# Refining an antibody Fv against an anti-sigma factor antagonist

The starting design is an antibody Fv modelled against a largely helical face of an anti-sigma factor antagonist from Amycolatopsis.

Target: MIEGPPARVNFALELTSTGAATVLKAIGEIDASVSGELRDRLAAAIEAGAPVLADLSEVTFCDSTGLTALIHAHRAAVAAGTRFVLVTKQRAVLRPISLLGLAEILEIHPDVEAARTALG

Starting design: VH: QVQLVQSGAEVKKPGSSVKVSCKASGGTLGDYYISWVRQAPGQGLEWMGGILILVDLKNYAQKFQGRVTITADESTSTAYMELSSLRSEDTAVYYCARHPLLLLDSDDDDPVWGQGTLVTVSS VL: AIRMTQSPSSVSASVGDRVTITCRASQGDGELLAWYQQKPGRAPKLLISTASNRVSGVPSRFSGGGSGRGFTLTISSLQLEDFATYYCQQMNYKNSTFGQGTKVEIK

Modelled complex:
Amino acid sequence: MIEGPPARVNFALELTSTGAATVLKAIGEIDASVSGELRDRLAAAIEAGAPVLADLSEVTFCDSTGLTALIHAHRAAVAAGTRFVLVTKQRAVLRPISLLGLAEILEIHPDVEAARTALG
Amino acid sequence: QVQLVQSGAEVKKPGSSVKVSCKASGGTLGDYYISWVRQAPGQGLEWMGGILILVDLKNYAQKFQGRVTITADESTSTAYMELSSLRSEDTAVYYCARHPLLLLDSDDDDPVWGQGTLVTVSS
Amino acid sequence: AIRMTQSPSSVSASVGDRVTITCRASQGDGELLAWYQQKPGRAPKLLISTASNRVSGVPSRFSGGGSGRGFTLTISSLQLEDFATYYCQQMNYKNSTFGQGTKVEIK
């Protein structure tokens, strides 16, 4: 049996498309070891100009560095005139957003289909 | 090693306004939540409001809604609190505090408090 | 707004005593319940976050507990430097509230 997971065994980041939107799916735990990559990938997707969907539906942990990455993505999207939306039902993501009062700023949908509908 | 340095004590007349500054030395404010807390002489701590600087998201205690304005300048690492329509019961020490966005884990910096600014409101 | 009721308002104690301070929230789930120590003329110092998480550098004689709406701060063996006023805070960045404080005084 071969055992050799990536250095970030608790995190994966996948780029896909749905309709006209770019989907960046994060899986696992977002902390300081991966938040820089998440931020950079979101910024690049936003710069490309299509709507960006951050699929956080399989994110089980998100610390302040992860939230900071999402906030910077939001700022970049506003500056670029690009739609930026989040997908999650995970309490690990929703609770910190609610506690900081960010639910009125970040556009959040329960699943990818709802997000696609909202993006139009 | 990060310090929050607040502006000096002020004496104000009733009906006027005061603006207290809070500058980070040896660090930044930009990725943090900044809160303002006051303490009248011999009294407890009272939360006034706060700001999440990155998105200019401000929240105020209902008691101060309409009289308090919290702002920040990310480029100078300085937060401000302005309280208007001052009255004698506003005499207090005013503190700023820098918090990590979350207090749920131990991988962030400790909260940092300013030294406090005495504001005295008297005729 | 959340009301935080803290008791007792003061306690007179000796070095070595066990001191327990309670805090009850009128609402909320209490996961962001914090405990602070404040000495005269000084800014507050965070001791306990999220009801029970001891901040780095805080002595192990300080412990926090409780859930829901009822919380405790315990000092298992009071030291000379522990005479101070203690506050709980329910932290929700949209709406936050401190308890009224508990003064721990030398007997």

All structures are predicted, and the outcomes are computed from them rather than measured. Binder residues carry HC (heavy chain) or LC (light chain); all others are the target's. Numbering is sequential along each chain.

In CDR-H2, HC Leu52, Leu54, Val55 and Leu57 cover target Ile71, His72, Arg75, Gly101, Leu102 and Ile105. In CDR-H3, HC Leu101 and HC Leu102 rest against Ser64 and Leu67, while HC Asp105 and HC Asp107 lie near the similarly charged Asp63. LC Asp29 and LC Glu31 form salt bridges with Arg95, and LC Leu32 and LC Tyr93 meet Leu99. Each design modifies the best so far, called the incumbent.

## 1. HC Asp108His and LC Glu31Arg

This design ranks about level with the start, which remains the incumbent. HC His108 loses the aspartate's hydrogen bond to Ser64, and LC Arg31 only grazes Arg95, where glutamate made a salt bridge. Neither polar contact appears essential.

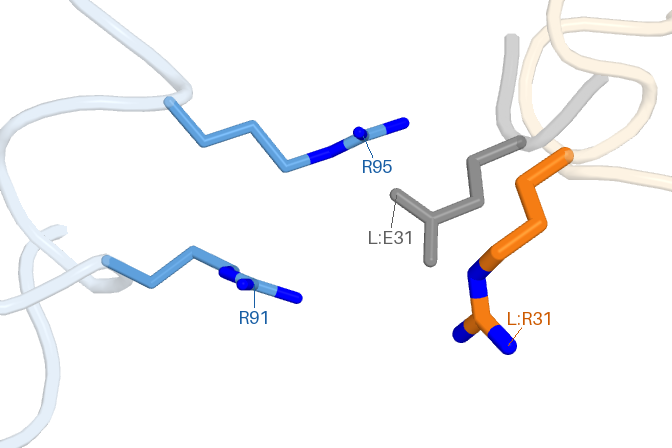
LC Glu31Arg beside Arg91 and Arg95, with the old side chain gray, the new one orange and target residues blue. Dashes in these pictures mark polar contacts in a single prediction; a bond that most other predictions lack is treated as absent in the text.

## 2. HC Val55Phe and LC Lys94Asn

Predicted binding is far weaker, and the complex cannot be placed reliably. HC Val55 sat against Ile105, whereas LC Lys94 had no consistent partner. The larger ring may not fit, but the two substitutions cannot be judged separately.

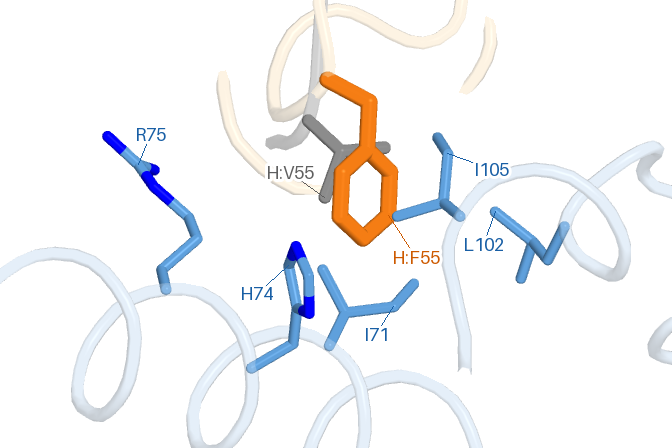
HC Val55Phe with target Ile71, His74, Arg75, Leu102 and Ile105.

## 3. LC Asp29Gly

The ranking hardly moves, so the incumbent stays. Glycine gives up the salt bridge to Arg95, while elsewhere HC Asp105 comes to rest against Ser64. The bridge seems dispensable, perhaps because exposed charge pairs compete with water.

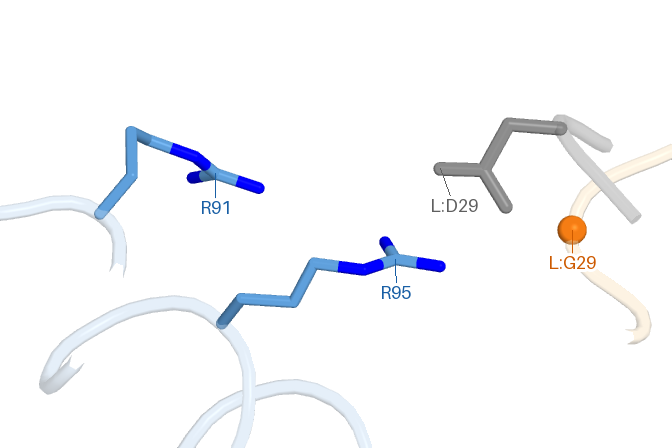
LC Asp29Gly near Arg91 and Arg95.

## 4. HC Leu101Phe

This design ranks worse and is dropped. Leucine touched Ser64 and Leu67; phenylalanine keeps Ser64 but trades Leu67 for Ile71. Both side chains are hydrophobic, so shape probably matters, with a branched chain fitting this helix better than a flat ring.

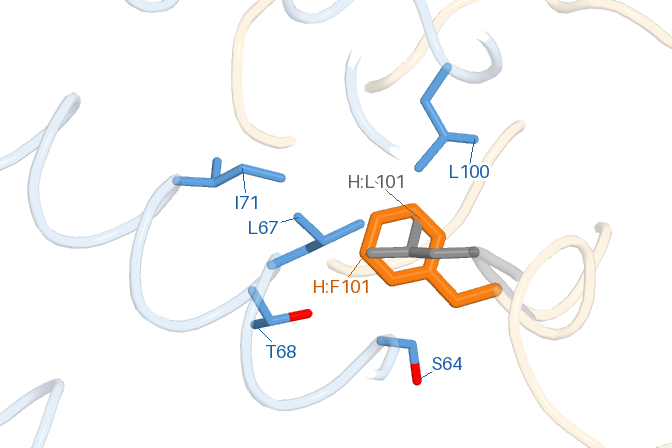
HC Leu101Phe among Ser64, Leu67, Thr68, Ile71 and Leu100.

## 5. HC Leu54Asn

Predicted binding is essentially unchanged, and leucine stays. It lay across Ile71, His72 and Arg75, whereas asparagine concentrates on Arg75, adding hydrogen bonds. Those polar contacts may offset the lost packing.

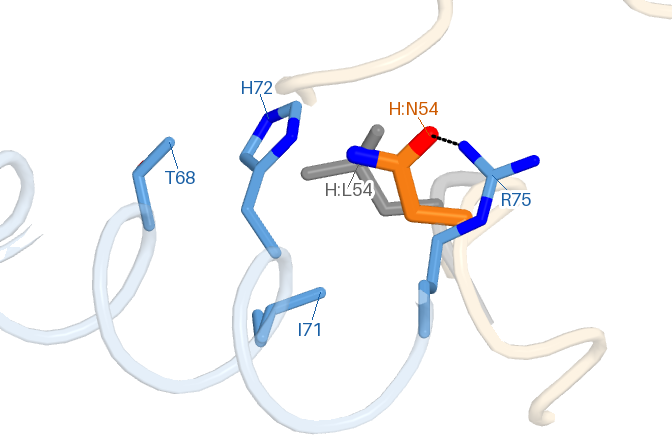
HC Leu54Asn beside Thr68, Ile71, His72 and Arg75.

## 6. LC Asp29Glu

The design roughly ties the incumbent and is not kept. Glutamate preserves the charge but only brushes Arg95, again suggesting that the aspartate's salt bridge contributes little here.

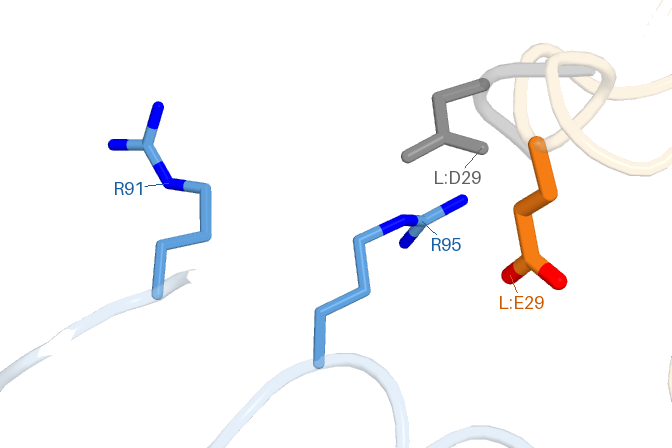
LC Asp29Glu near Arg91 and Arg95.

## 7. HC Val55Gln and HC Leu57Tyr

This pair ranks far worse, with no dependable binding arrangement to inspect. The original residues touched Ile105 and Gly101, respectively. Both replacements are larger and more polar, which may suit this nonpolar patch poorly. As in design 2, HC Val55 is a suspect but does not change alone.

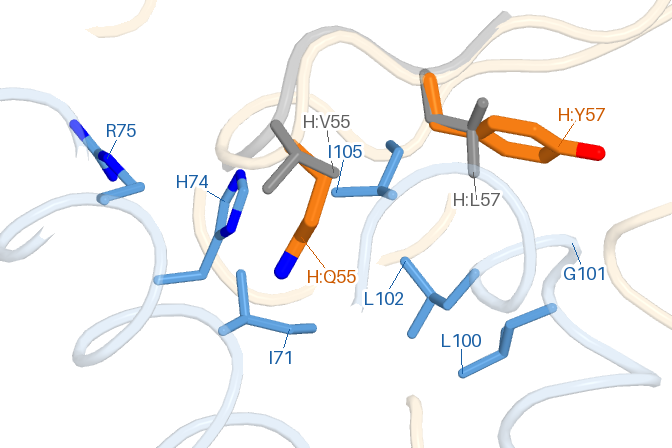
HC Val55Gln and HC Leu57Tyr laid onto the earlier pose, near target Ile71, Gly101, Leu102 and Ile105.

## 8. LC Asp29Glu, Leu32Phe, Tyr93Val and Lys94His

Together these leave predicted binding about the same, and none is carried forward. LC Glu29 holds the Arg95 salt bridge this time, and LC Phe32 still meets Leu99. LC Val93 keeps the packing against Leu99 and Leu100 but loses the backbone hydrogen bond, while LC His94 skims Ser98 and Gly101. This side of the interface appears tolerant.

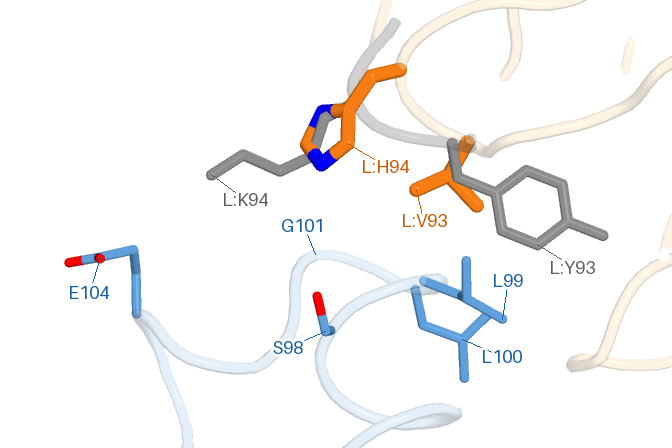
LC Tyr93Val and LC Lys94His with target Ser98, Leu99, Leu100, Gly101 and Glu104.

## 9. LC Tyr93Leu

The ranking is much the same, so tyrosine remains. Leucine retains the backbone hydrogen bond with Leu99 and the contact with Leu100, though it no longer packs against Leu99. The aromatic ring seems unnecessary.

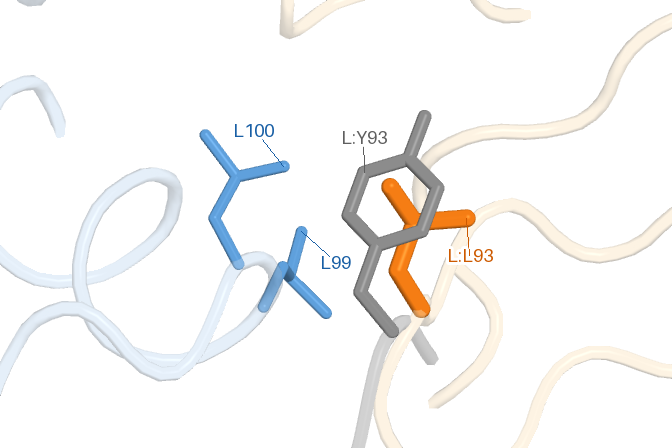
LC Tyr93Leu beside Leu99 and Leu100.

## 10. LC Leu32Ile

Predicted binding holds steady, and the incumbent stands. Either isomer rests on Leu99, apparently offering it a comparable hydrophobic surface.

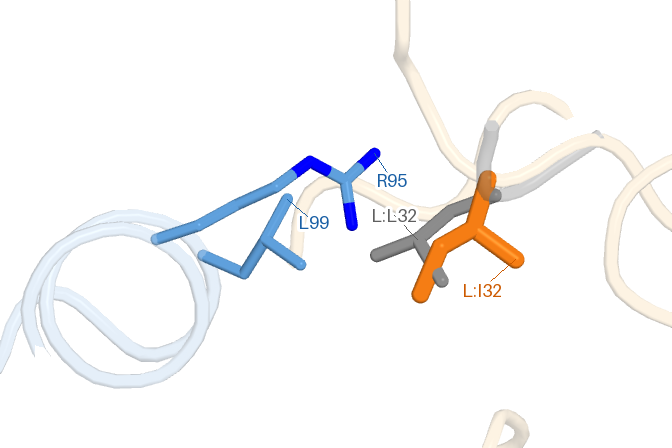
LC Leu32Ile near Arg95 and Leu99.

## 11. HC Leu104Asp

This design ranks better and becomes the incumbent. Leucine had no stable target contact, but aspartate hydrogen bonds to both the backbone and side chain of Ser64. That serine begins a helix, where exposed backbone NH groups often welcome a carboxylate, a plausible reason for the gain. HC Asp105 and HC Asp107 also no longer sit close to Asp63, which may ease repulsion.

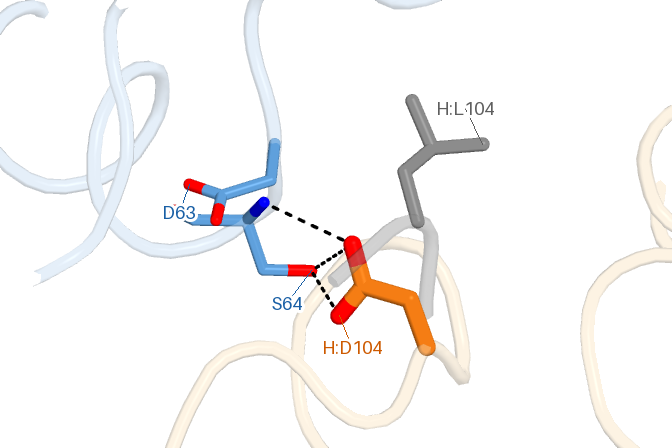
HC Leu104Asp beside Asp63 and Ser64, with the old binder laid onto the new pose.

## 12. HC Leu52Ile and HC Leu57Ile

Predicted binding is stronger, and both substitutions are carried forward. HC position 52 switches from Ile71 to target Leu100 and Leu102. HC Ile57 keeps target Leu102 and Ile105 while releasing Gly101. Branching nearer the backbone may fit this hydrophobic patch more closely, although the credit belongs to the pair.

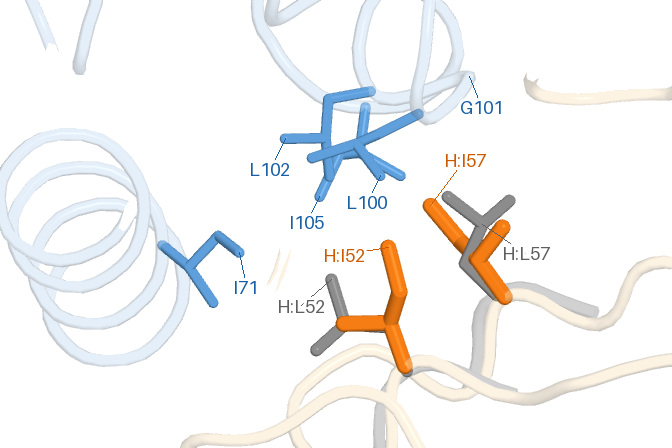
HC Leu52Ile and HC Leu57Ile with target Ile71, Leu100, Gly101, Leu102 and Ile105.

## 13. HC Ile34Val, HC Asp105Ser, LC Glu31Asp and LC Asn53Thr

The combination ranks better and takes over as incumbent. None of the new residues contacts the target consistently, and of the old ones only LC Glu31 grazed Arg91 and Arg95. Elsewhere, LC Asp29 gains a salt bridge with Arg91. Less negative charge in CDR-H3 might also help, but the contacts do not clearly explain the result.

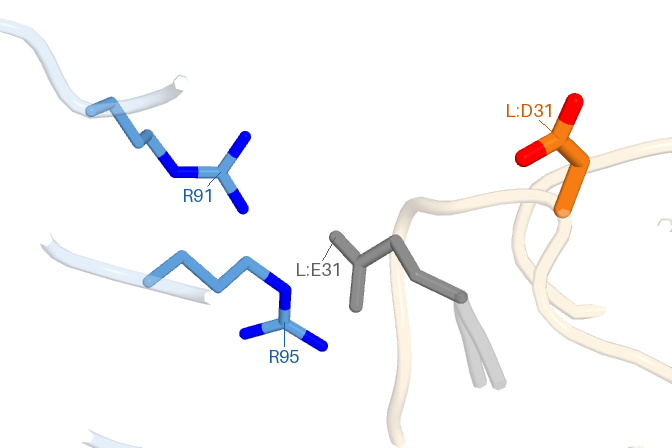
LC Glu31Asp near Arg91 and Arg95.

## 14. HC Ile52Arg, Ile57Val, Leu101His and Leu102Gly

Predicted binding is far weaker, so the incumbent stays. HC Arg52 only skims the patch where isoleucine packed, and HC Val57 retains just Ile105. HC His101 loses Leu67 and Leu100, while HC Gly102 gives up Asp63, Leu67, Pro96 and Leu100. The binder shifts, and hydrogen bonds to Ser64 disappear. Stripping hydrophobic packing from both loops is the likely cause.

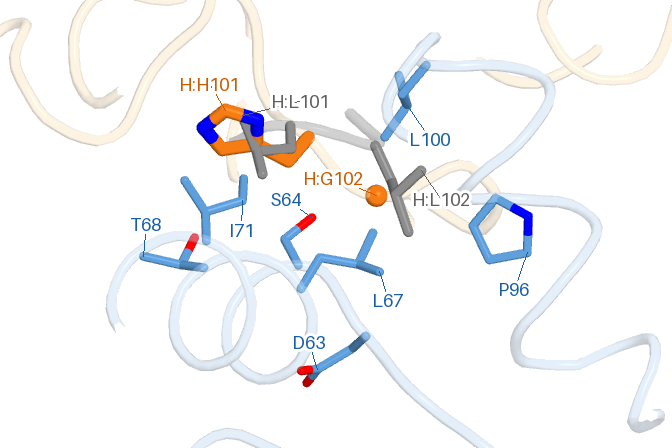
HC Leu101His and HC Leu102Gly among Asp63, Ser64, Leu67, Pro96 and Leu100.

## 15. HC Tyr33Ile, HC His99Gly, HC Asp104Glu and LC Val55Leu

This design ranks worse and is set aside. HC Ile33 scarcely reaches Leu100, which tyrosine packed against. HC Glu104 keeps the hydrogen bonds to Ser64, but HC Leu101 loses its own, and CDR-H2 loses some packing. HC position 99 and LC position 55 have no regular target contact before or after. A looser heavy-chain fit may outweigh new light-chain contacts with Ser98 and Leu99.

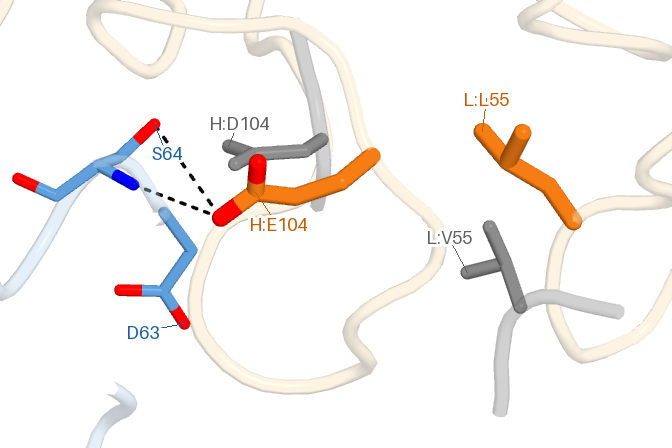
HC Asp104Glu and LC Val55Leu, shown with Asp63 and Ser64.

## 16. HC Ile52Leu, HC Ile57Leu, HC Asp104Glu and LC Tyr93Pro

Predicted binding is weaker, and the incumbent is retained. Both restored leucines lose firm contact with target Leu102, and HC Leu52 also leaves Leu100, consistent with design 12. HC Glu104 still bonds to Ser64, while LC position 93 moves from Ser98 to Leu100. Elsewhere, the Arg91 salt bridge and some packing on Leu67 and Leu100 vanish. No single substitution can be blamed.

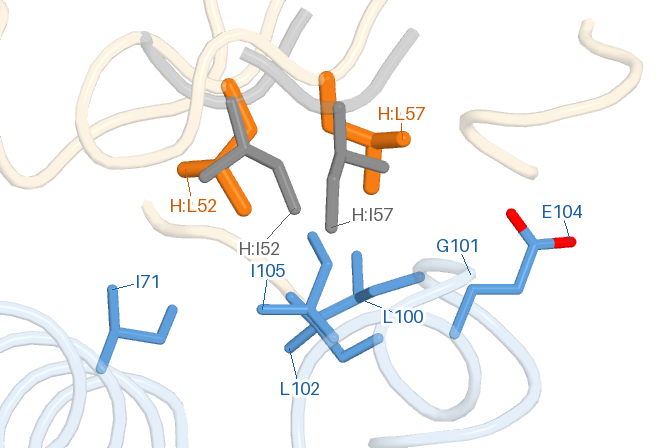
HC Ile52Leu and HC Ile57Leu with target Ile71, Leu100, Gly101, Leu102 and Ile105.

## What this target wants from a binder

Design 13 is the overall best and ranks far better than the start. It carries HC Ile34Val, Leu52Ile, Leu57Ile, Leu104Asp and Asp105Ser, plus LC Glu31Asp and Asn53Thr.

Final design: VH: QVQLVQSGAEVKKPGSSVKVSCKASGGTLGDYYVSWVRQAPGQGLEWMGGIIILVDIKNYAQKFQGRVTITADESTSTAYMELSSLRSEDTAVYYCARHPLLLDSSDDDDPVWGQGTLVTVSS VL: AIRMTQSPSSVSASVGDRVTITCRASQGDGDLLAWYQQKPGRAPKLLISTASTRVSGVPSRFSGGGSGRGFTLTISSLQLEDFATYYCQQMNYKNSTFGQGTKVEIK

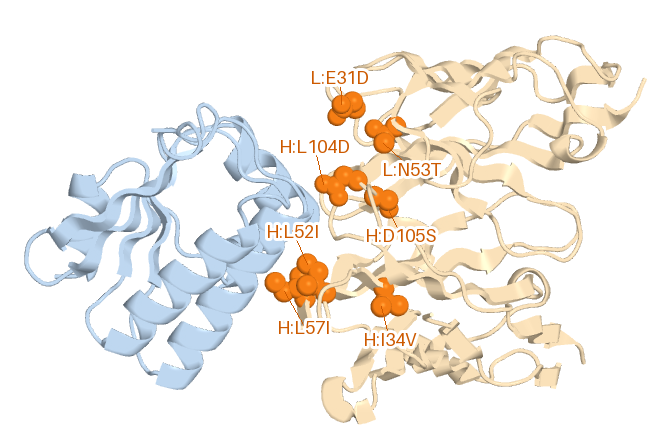
The final complex, with the target pale blue, the binder pale orange and side chains that differ from the start as orange spheres.

The predictions favor branched aliphatic side chains over target Leu67, Ile71, Leu100, Leu102 and Ile105. That means isoleucine at HC 52 and 57, valine at HC 55, and leucine at HC 101 and 102, with HC Tyr33 also covering Leu100. They also favor a hydrogen-bond acceptor at Ser64. HC Asp104 provides one, despite nearby Asp63, and is the only gain traced to a single substitution. Glutamate makes similar bonds but appears only in combinations that rank worse.

The light-chain contacts around Arg95 and Leu99 tolerate varied side chains, and HC 54 accepts asparagine, with little predicted effect. The predictions disfavor phenylalanine at HC 101. On the less direct evidence of combined substitutions, they also argue against enlarging HC Val55 or replacing the central hydrophobic residues with charged, polar or very small ones.